User: My nanobody covers a surface of strands, adjoining loops and helix edges on an archaeal ArnR1-like winged helix-turn-helix domain-containing protein.

Target: METRRSKLEIYLEVLKIVKGGTDKPTRIMYQANISWQPLMKILSSMVSQELIEEIDMTSGGRRRDKRTSRIYVITMKGEQVIRYFKGVKDFELKDVNIPL

Starting nanobody: QVQLVESGGGLVQAGGSLRLSCAASGRTFSINLMGWFRQAPGKEREFVAAIYGPGDRTYYADSVKGRFTISRDNAKNTVYLQMNSLKPEDTAVYYCAARGPSRGYTNFEESVDYWGQGTQVTVSS

This is the structural model for those sequences.
Amino acid sequence: METRRSKLEIYLEVLKIVKGGTDKPTRIMYQANISWQPLMKILSSMVSQELIEEIDMTSGGRRRDKRTSRIYVITMKGEQVIRYFKGVKDFELKDVNIPL
Amino acid sequence: QVQLVESGGGLVQAGGSLRLSCAASGRTFSINLMGWFRQAPGKEREFVAAIYGPGDRTYYADSVKGRFTISRDNAKNTVYLQMNSLKPEDTAVYYCAARGPSRGYTNFEESVDYWGQGTQVTVSS
Repeated sequence: METRRSKLEIYLEVLKIVKGGTDKPTRIMYQANISWQPLMKILSSMVSQELIEEIDMTSGGRRRDKRTSRIYVITMKGEQVIRYFKGVKDFELKDVNIPL
Repeated sequence: QVQLVESGGGLVQAGGSLRLSCAASGRTFSINLMGWFRQAPGKEREFVAAIYGPGDRTYYADSVKGRFTISRDNAKNTVYLQMNSLKPEDTAVYYCAARGPSRGYTNFEESVDYWGQGTQVTVSS
């Protein structure tokens, strides 16, 4: 058994971190234990797939400083993806050798 | 096609509380981000709080975190702002804001489709 996380496992882990309320990229990077460039690609992919939203809450015309004010929030679609894969994993993790 | 009507503003002493309401009417089915902004005389409008999605994820400006609570009653299409431990610097006109279906911008204030007319909150010393 490989102990390395698959690409899918990393994607789901990032999505769960965002669901849990960690909304800043640097904190997500730390919790997911991945480097910056892979994380930014994952977040961009998730935004494009509408699994998460990128929102800037700044006001008063300070929009240009996006990095200090941006947050990531999970969408309903993102929550549904988590539920789908949790259901599959729970079936596999019922700790029985189920004859398929 | 959405109207936002604020209520609950008024005059209160420092340390007091107020609850603002924002009732949304019209074609509200596509609204997924609502919140409050405020503007004091001579200052730029500033973000106060927001509530996102059916999961009711909430966000607050640092200046109000721990004192203000945003919540939503989806059956009434109404968002509330409970303001506790009010300070004179909270004195402002409070505006309800809602974003419709477009997500062309990532900035909440710039992507607001509907603004309320505002309600005055005055906190005396």

What holds them together?

Model: Every structure and outcome discussed here comes from computational prediction, not measurement. Numbering runs sequentially along each chain, without an antibody scheme. The binder's CDR2 covers nonpolar target I55, M57, I71 and V73, while CDR3 pairs with the backbone of target D56. All three CDRs reach acidic target E53.

User: What does the binder change E109N do?

Model: E109 in CDR3 rests against target S59 and hydrogen-bonds to the G60 backbone. The variant ranks lower, so the starting design remains the incumbent. No reliable pose emerges, but asparagine may be too short to reach that loop.

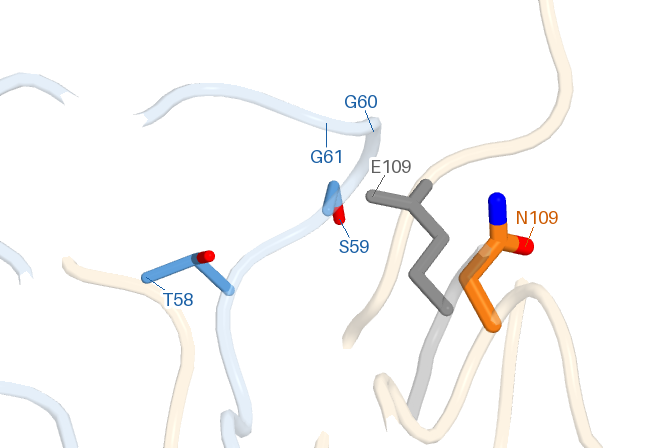
E109N near target S59 and G60, with the old side chain gray, the new one orange and target residues blue. Here and below, any dashes link polar atoms that lie close in one sampled model; the text goes by what most predictions agree on, which may be fewer bonds.

User: And Y59H+T106R+F108I?

Model: Y59 in CDR2 touches target D23, M57, I71 and V73. In CDR3, T106 and F108 pair with target D56's backbone, and F108 also meets target M57. The calculation strongly disfavors this variant. Its placement is uncertain, and no single change can be blamed.

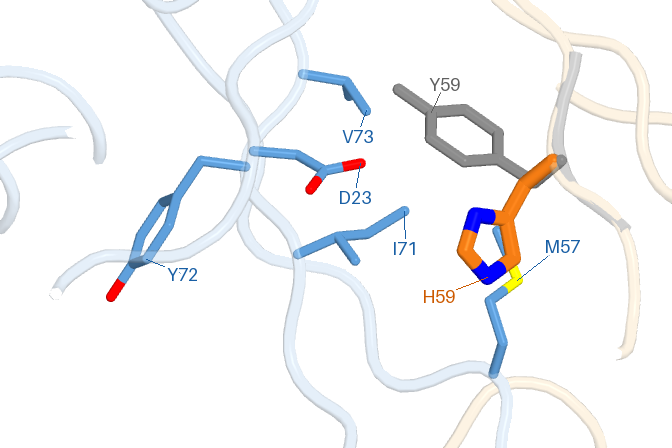
Y59H overlaid on the earlier pose, beside target D23, M57, I71 and V73.

User: How about N32S+L33R+Y59D?

Model: Besides Y59, this replaces CDR1's N32, hydrogen-bonded to target E53, and L33, which leans on target I55. It ranks far lower, without a dependable pose. Placing charges against a nonpolar patch is plausibly costly.

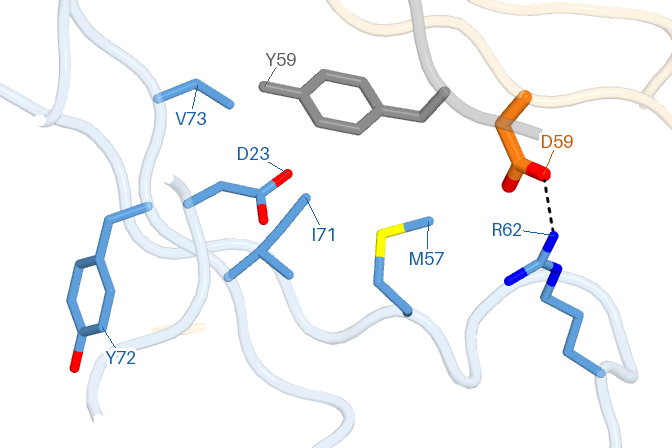
Y59D beside target D23, M57, I71 and V73.

User: What about N32G+N107F?

Model: N32 bonds to target E53, and N107 in CDR3 hydrogen-bonds to target D56 and T58. The pair is predicted to be strongly deleterious. The geometry is unresolved, though neither replacement offers side-chain hydrogen bonds, which may matter.

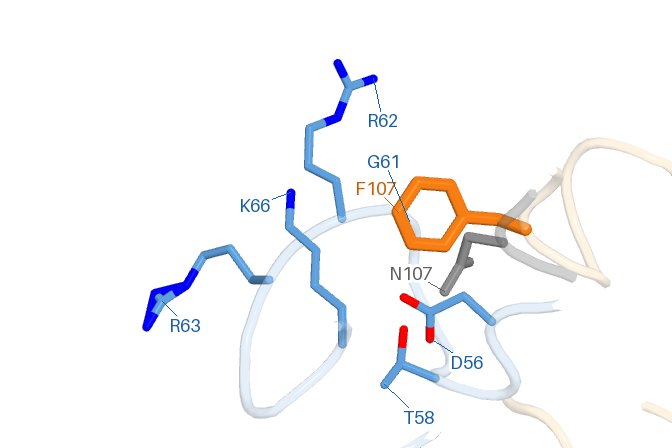
N107F near target D56 and T58.

User: What happens with Y52I?

Model: Y52 in CDR2 hydrogen-bonds to target E53 and lies against E53, I55 and V73. The change is predicted to be neutral and is not kept. Isoleucine retains only target V73, but new contacts from binder P54 and R57 may compensate.

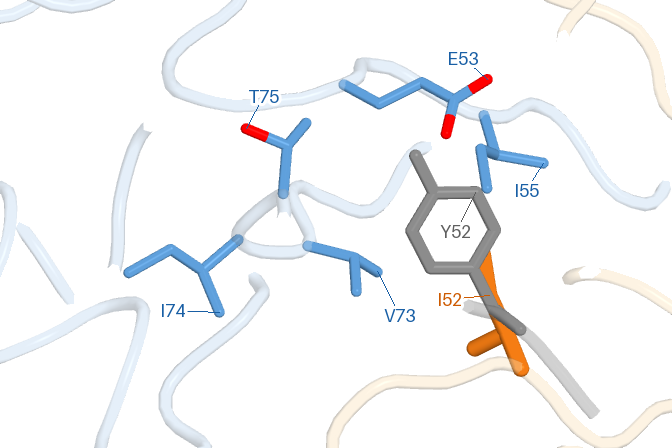
Y52I with target E53, I55 and V73.

User: And R103H+T106V?

Model: R103 in CDR3 grazes target E50 and E53, while T106 pairs with target D56. The variant ranks about level, leaving the incumbent in place. Histidine makes no lasting contact, and valine preserves the backbone bond, which apparently does not require threonine.

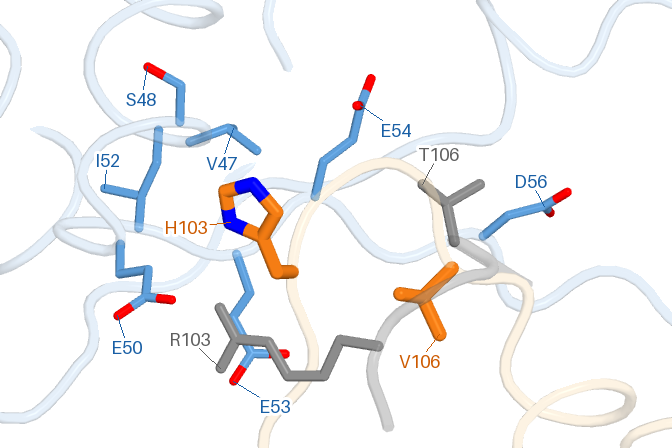
R103H+T106V near target E50, E53 and D56.

User: How does A50L+R99L fare?

Model: A50 in CDR2 touches target M57, and R99 in CDR3 forms a salt bridge with target E53. The modelled interface deteriorates sharply. With no trustworthy pose, crowding and loss of the bridge both remain possible causes.

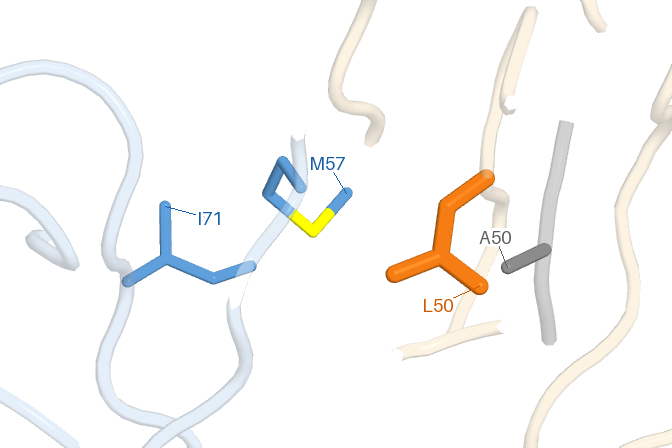
A50L beside target M57 and I71.

User: And R99F alone?

Model: This replaces the same arginine that bridges to target E53. It ranks far lower. The binder cannot be placed reliably, but this isolated change suggests that a positive charge here matters.

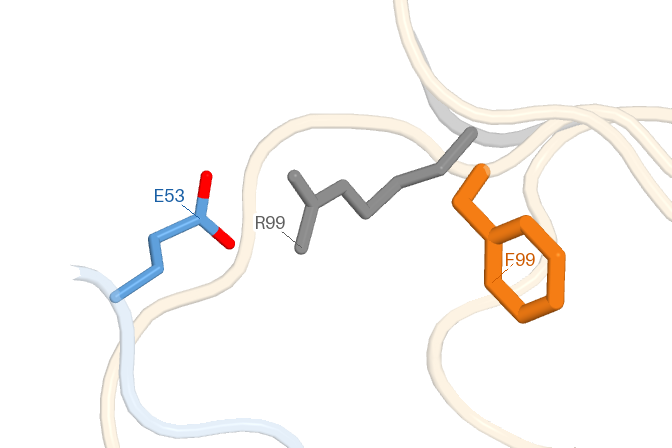
R99F overlaid on the earlier pose, beside target E53.

User: What does Y59F do?

Model: Y59 touches target D23 as well as M57, I71 and V73. Removing its hydroxyl is predicted to be beneficial, and this variant becomes the incumbent. Phenylalanine keeps the nonpolar contacts, while binder R57 gains a salt bridge to target D23 and a hydrogen bond to the G21 backbone. The ring probably suits the patch while leaving the aspartate free for arginine.

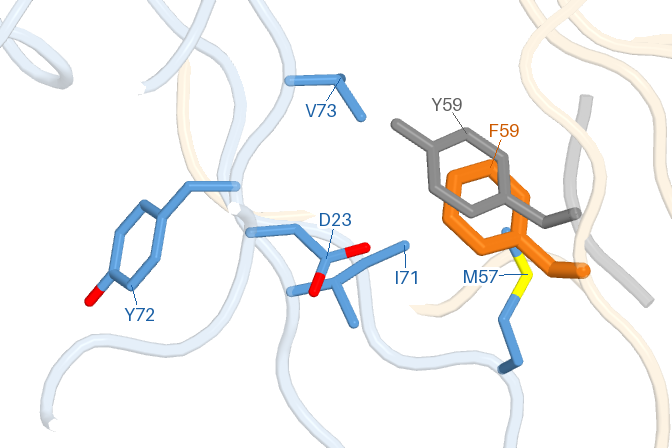
Y59F with target D23, M57, I71 and V73.

User: What about N32K?

Model: In the incumbent, N32 only brushes target E53. The calculation is indifferent, so asparagine stays. Lysine finds no steady partner, suggesting that a nearby opposite charge is not enough.

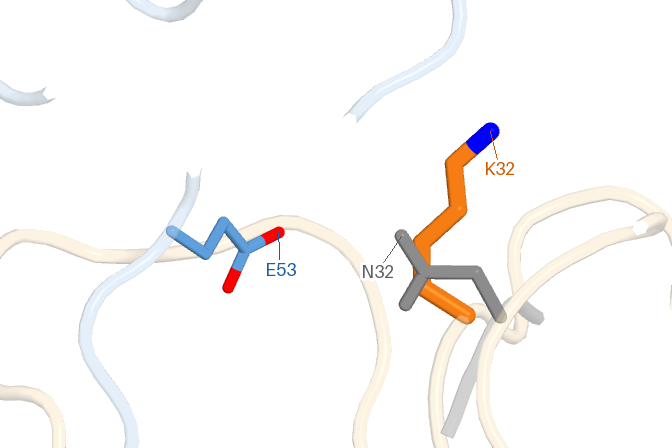
N32K near target E53.

User: And G104N+Y105W?

Model: In CDR3, G104 skims target V47 and E54, while Y105 lies against target E54, D56 and R70 and hydrogen-bonds to D56. The pair is predicted to be neutral and is dropped. Asparagine hardly engages, and tryptophan covers target E54, D56 and K66, perhaps offsetting the lost bond.

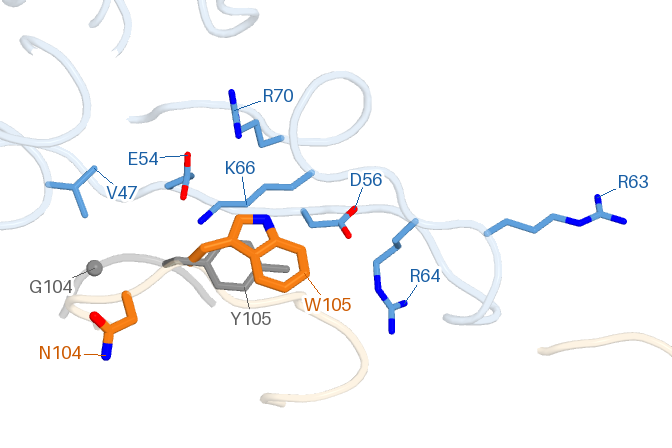
G104N+Y105W among target E54, D56, K66 and R70.

User: How about P101Q+S102A?

Model: P101 in CDR3 has no steady contact, and S102 just reaches target E53. The modelled interface improves, and both changes carry forward. Glutamine meets target E53 and T75, alanine remains marginal, and binder P54 gains contact with target M76. This variant alone cannot apportion the credit.

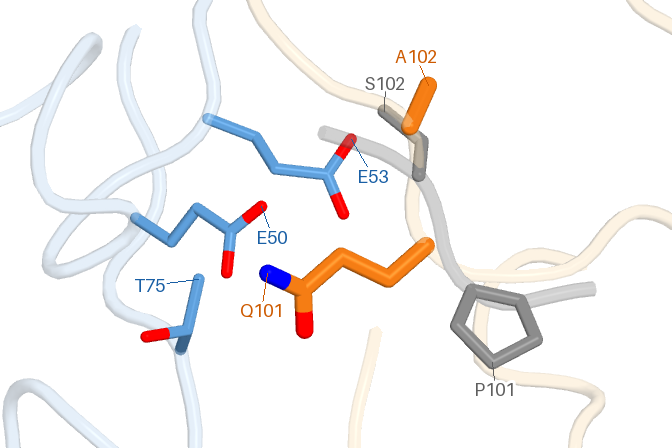
P101Q+S102A near target E50, E53 and T75.

User: What happens with Y52L+R57V+F59N?

Model: In CDR2, Y52 and F59 cover the nonpolar patch, Y52 bonds to target E53, and R57 engages target G21 and D23. The variant is disfavored by the calculation. Those polar bonds disappear, and asparagine touches only target M57. Thinner packing and the lost salt bridge may both contribute.

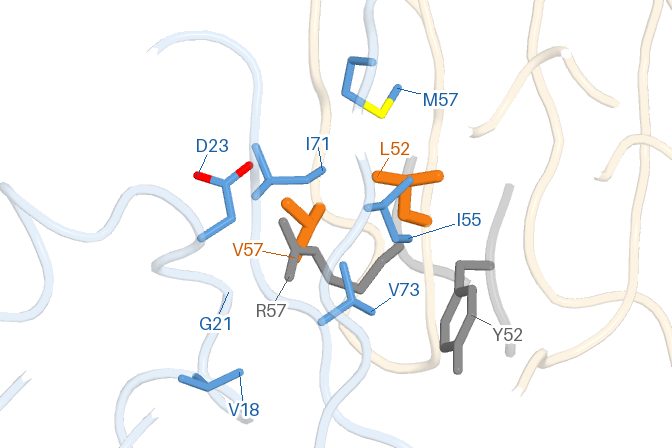
Y52L+R57V with target G21, D23, I71 and V73.

User: And the reversion Q101P?

Model: Q101 rests on target E53 and T75. Restoring proline ranks about the same, so glutamine stays. Proline merely grazes target E53, which points to S102A as the likelier source of the earlier gain, although alanine's contacts do not explain why.

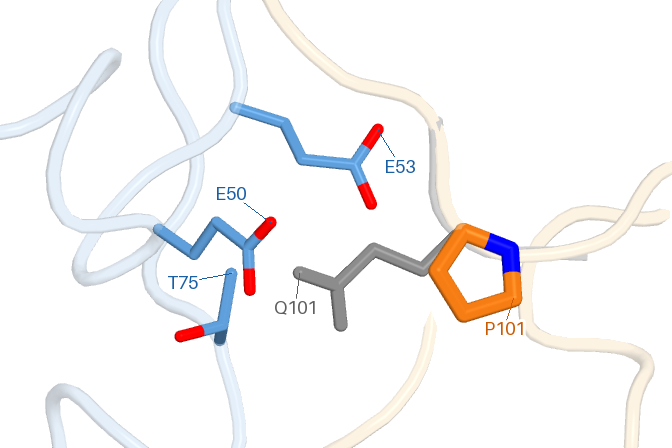
Q101P beside target E53 and T75.

User: What about G104D+Y105L?

Model: G104 lightly touches target V47 and E54, and Y105 lies across target E54, D56 and R70, bonding to D56. This pair is predicted to be deleterious. Leucine still packs and gains a backbone bond to target E54, but loses the D56 bond. Since the tryptophan variant tolerates that loss, repulsion between aspartate and target E54, or the missing aromatic ring, seems likelier.

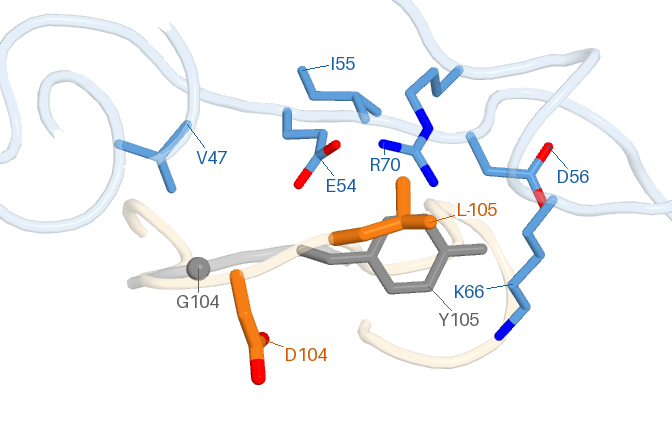
G104D+Y105L near target V47, E54, D56 and R70.

User: How does G53F+P54I+R99K fare?

Model: In CDR2, G53 has no stable contact and P54 touches target M76, while CDR3's R99 bridges to target E53. The variant ranks higher and becomes the incumbent. Isoleucine reaches target M76 and E79, lysine keeps the salt bridge, and phenylalanine finds no steady partner. Broader packing on the helix may help, but no change is isolated.

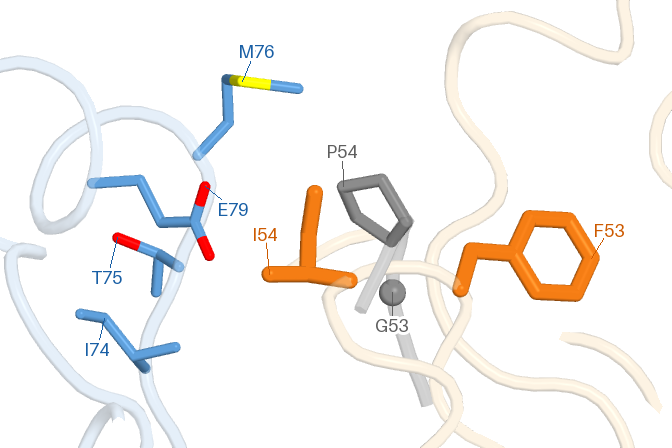
G53F+P54I near target M76 and E79.

User: And Y52E+E109R?

Model: Y52 bonds to target E53 and covers I55 and V73, while E109 engages target S59 and G60. The modelled interface deteriorates greatly. The new glutamate keeps only target V73, arginine bonds to target S59's backbone, and binder framework residues F37 and E44 lose loop contacts. Repulsion from target E53 and a disturbed grip on the loop are both plausible.

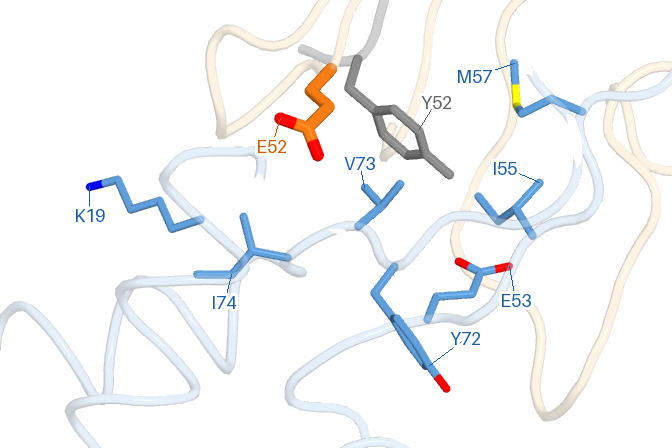
Y52E beside target E53, I55 and V73.

User: What does L33F+I54L do?

Model: L33 brushes target I55 and M57, and I54 sits against target M76 and E79. The variant ranks lower. Phenylalanine meets target I55 and leucine adds target I74 and T75. However, binder Y52 trades target E53 and I55 for the I74 backbone, and binder A50 leaves target M57. The added packing may displace the central contacts.

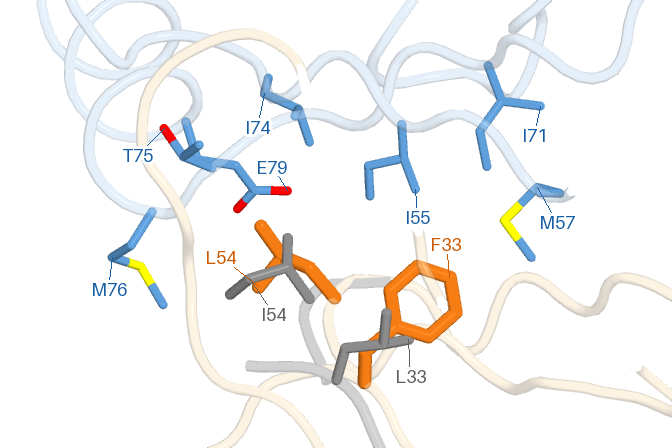
L33F+I54L with target I55, M57, M76 and E79.

User: Which design is best overall?

Model: The incumbent, carrying G53F+P54I+Y59F+R99K+P101Q+S102A, ranks far higher than the start, with a moderately confident predicted interface.

Final nanobody: QVQLVESGGGLVQAGGSLRLSCAASGRTFSINLMGWFRQAPGKEREFVAAIYFIGDRTFYADSVKGRFTISRDNAKNTVYLQMNSLKPEDTAVYYCAAKGQARGYTNFEESVDYWGQGTQVTVSS

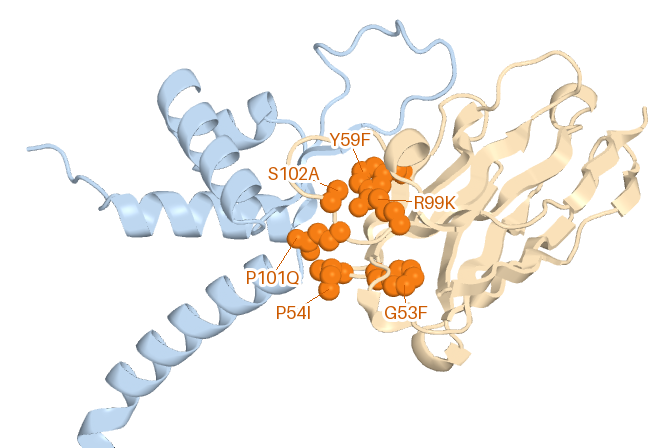
The final complex, with the target pale blue, the binder pale orange and changed side chains as orange spheres.

User: What does this target want from a binder?

Model: The predictions favor a positive side chain at binder position 99 facing target E53, and phenylalanine at 59 over target M57, I71 and V73, with binder R57 bridging to target D23. Binder positions 106 and 108 supply backbone pairing, supported by hydrogen bonds from binder N107 and E109. With less certainty, because those changes come in groups, they favor alanine at 50 and 102, isoleucine at 54 and an aromatic ring at 105.

They disfavor hydrophobic replacements at 99 and asparagine at 109. The combined variants also argue against polar residues at 59, acids at 52 or 104 near the target's glutamates, and bulky rings at 33 or 107.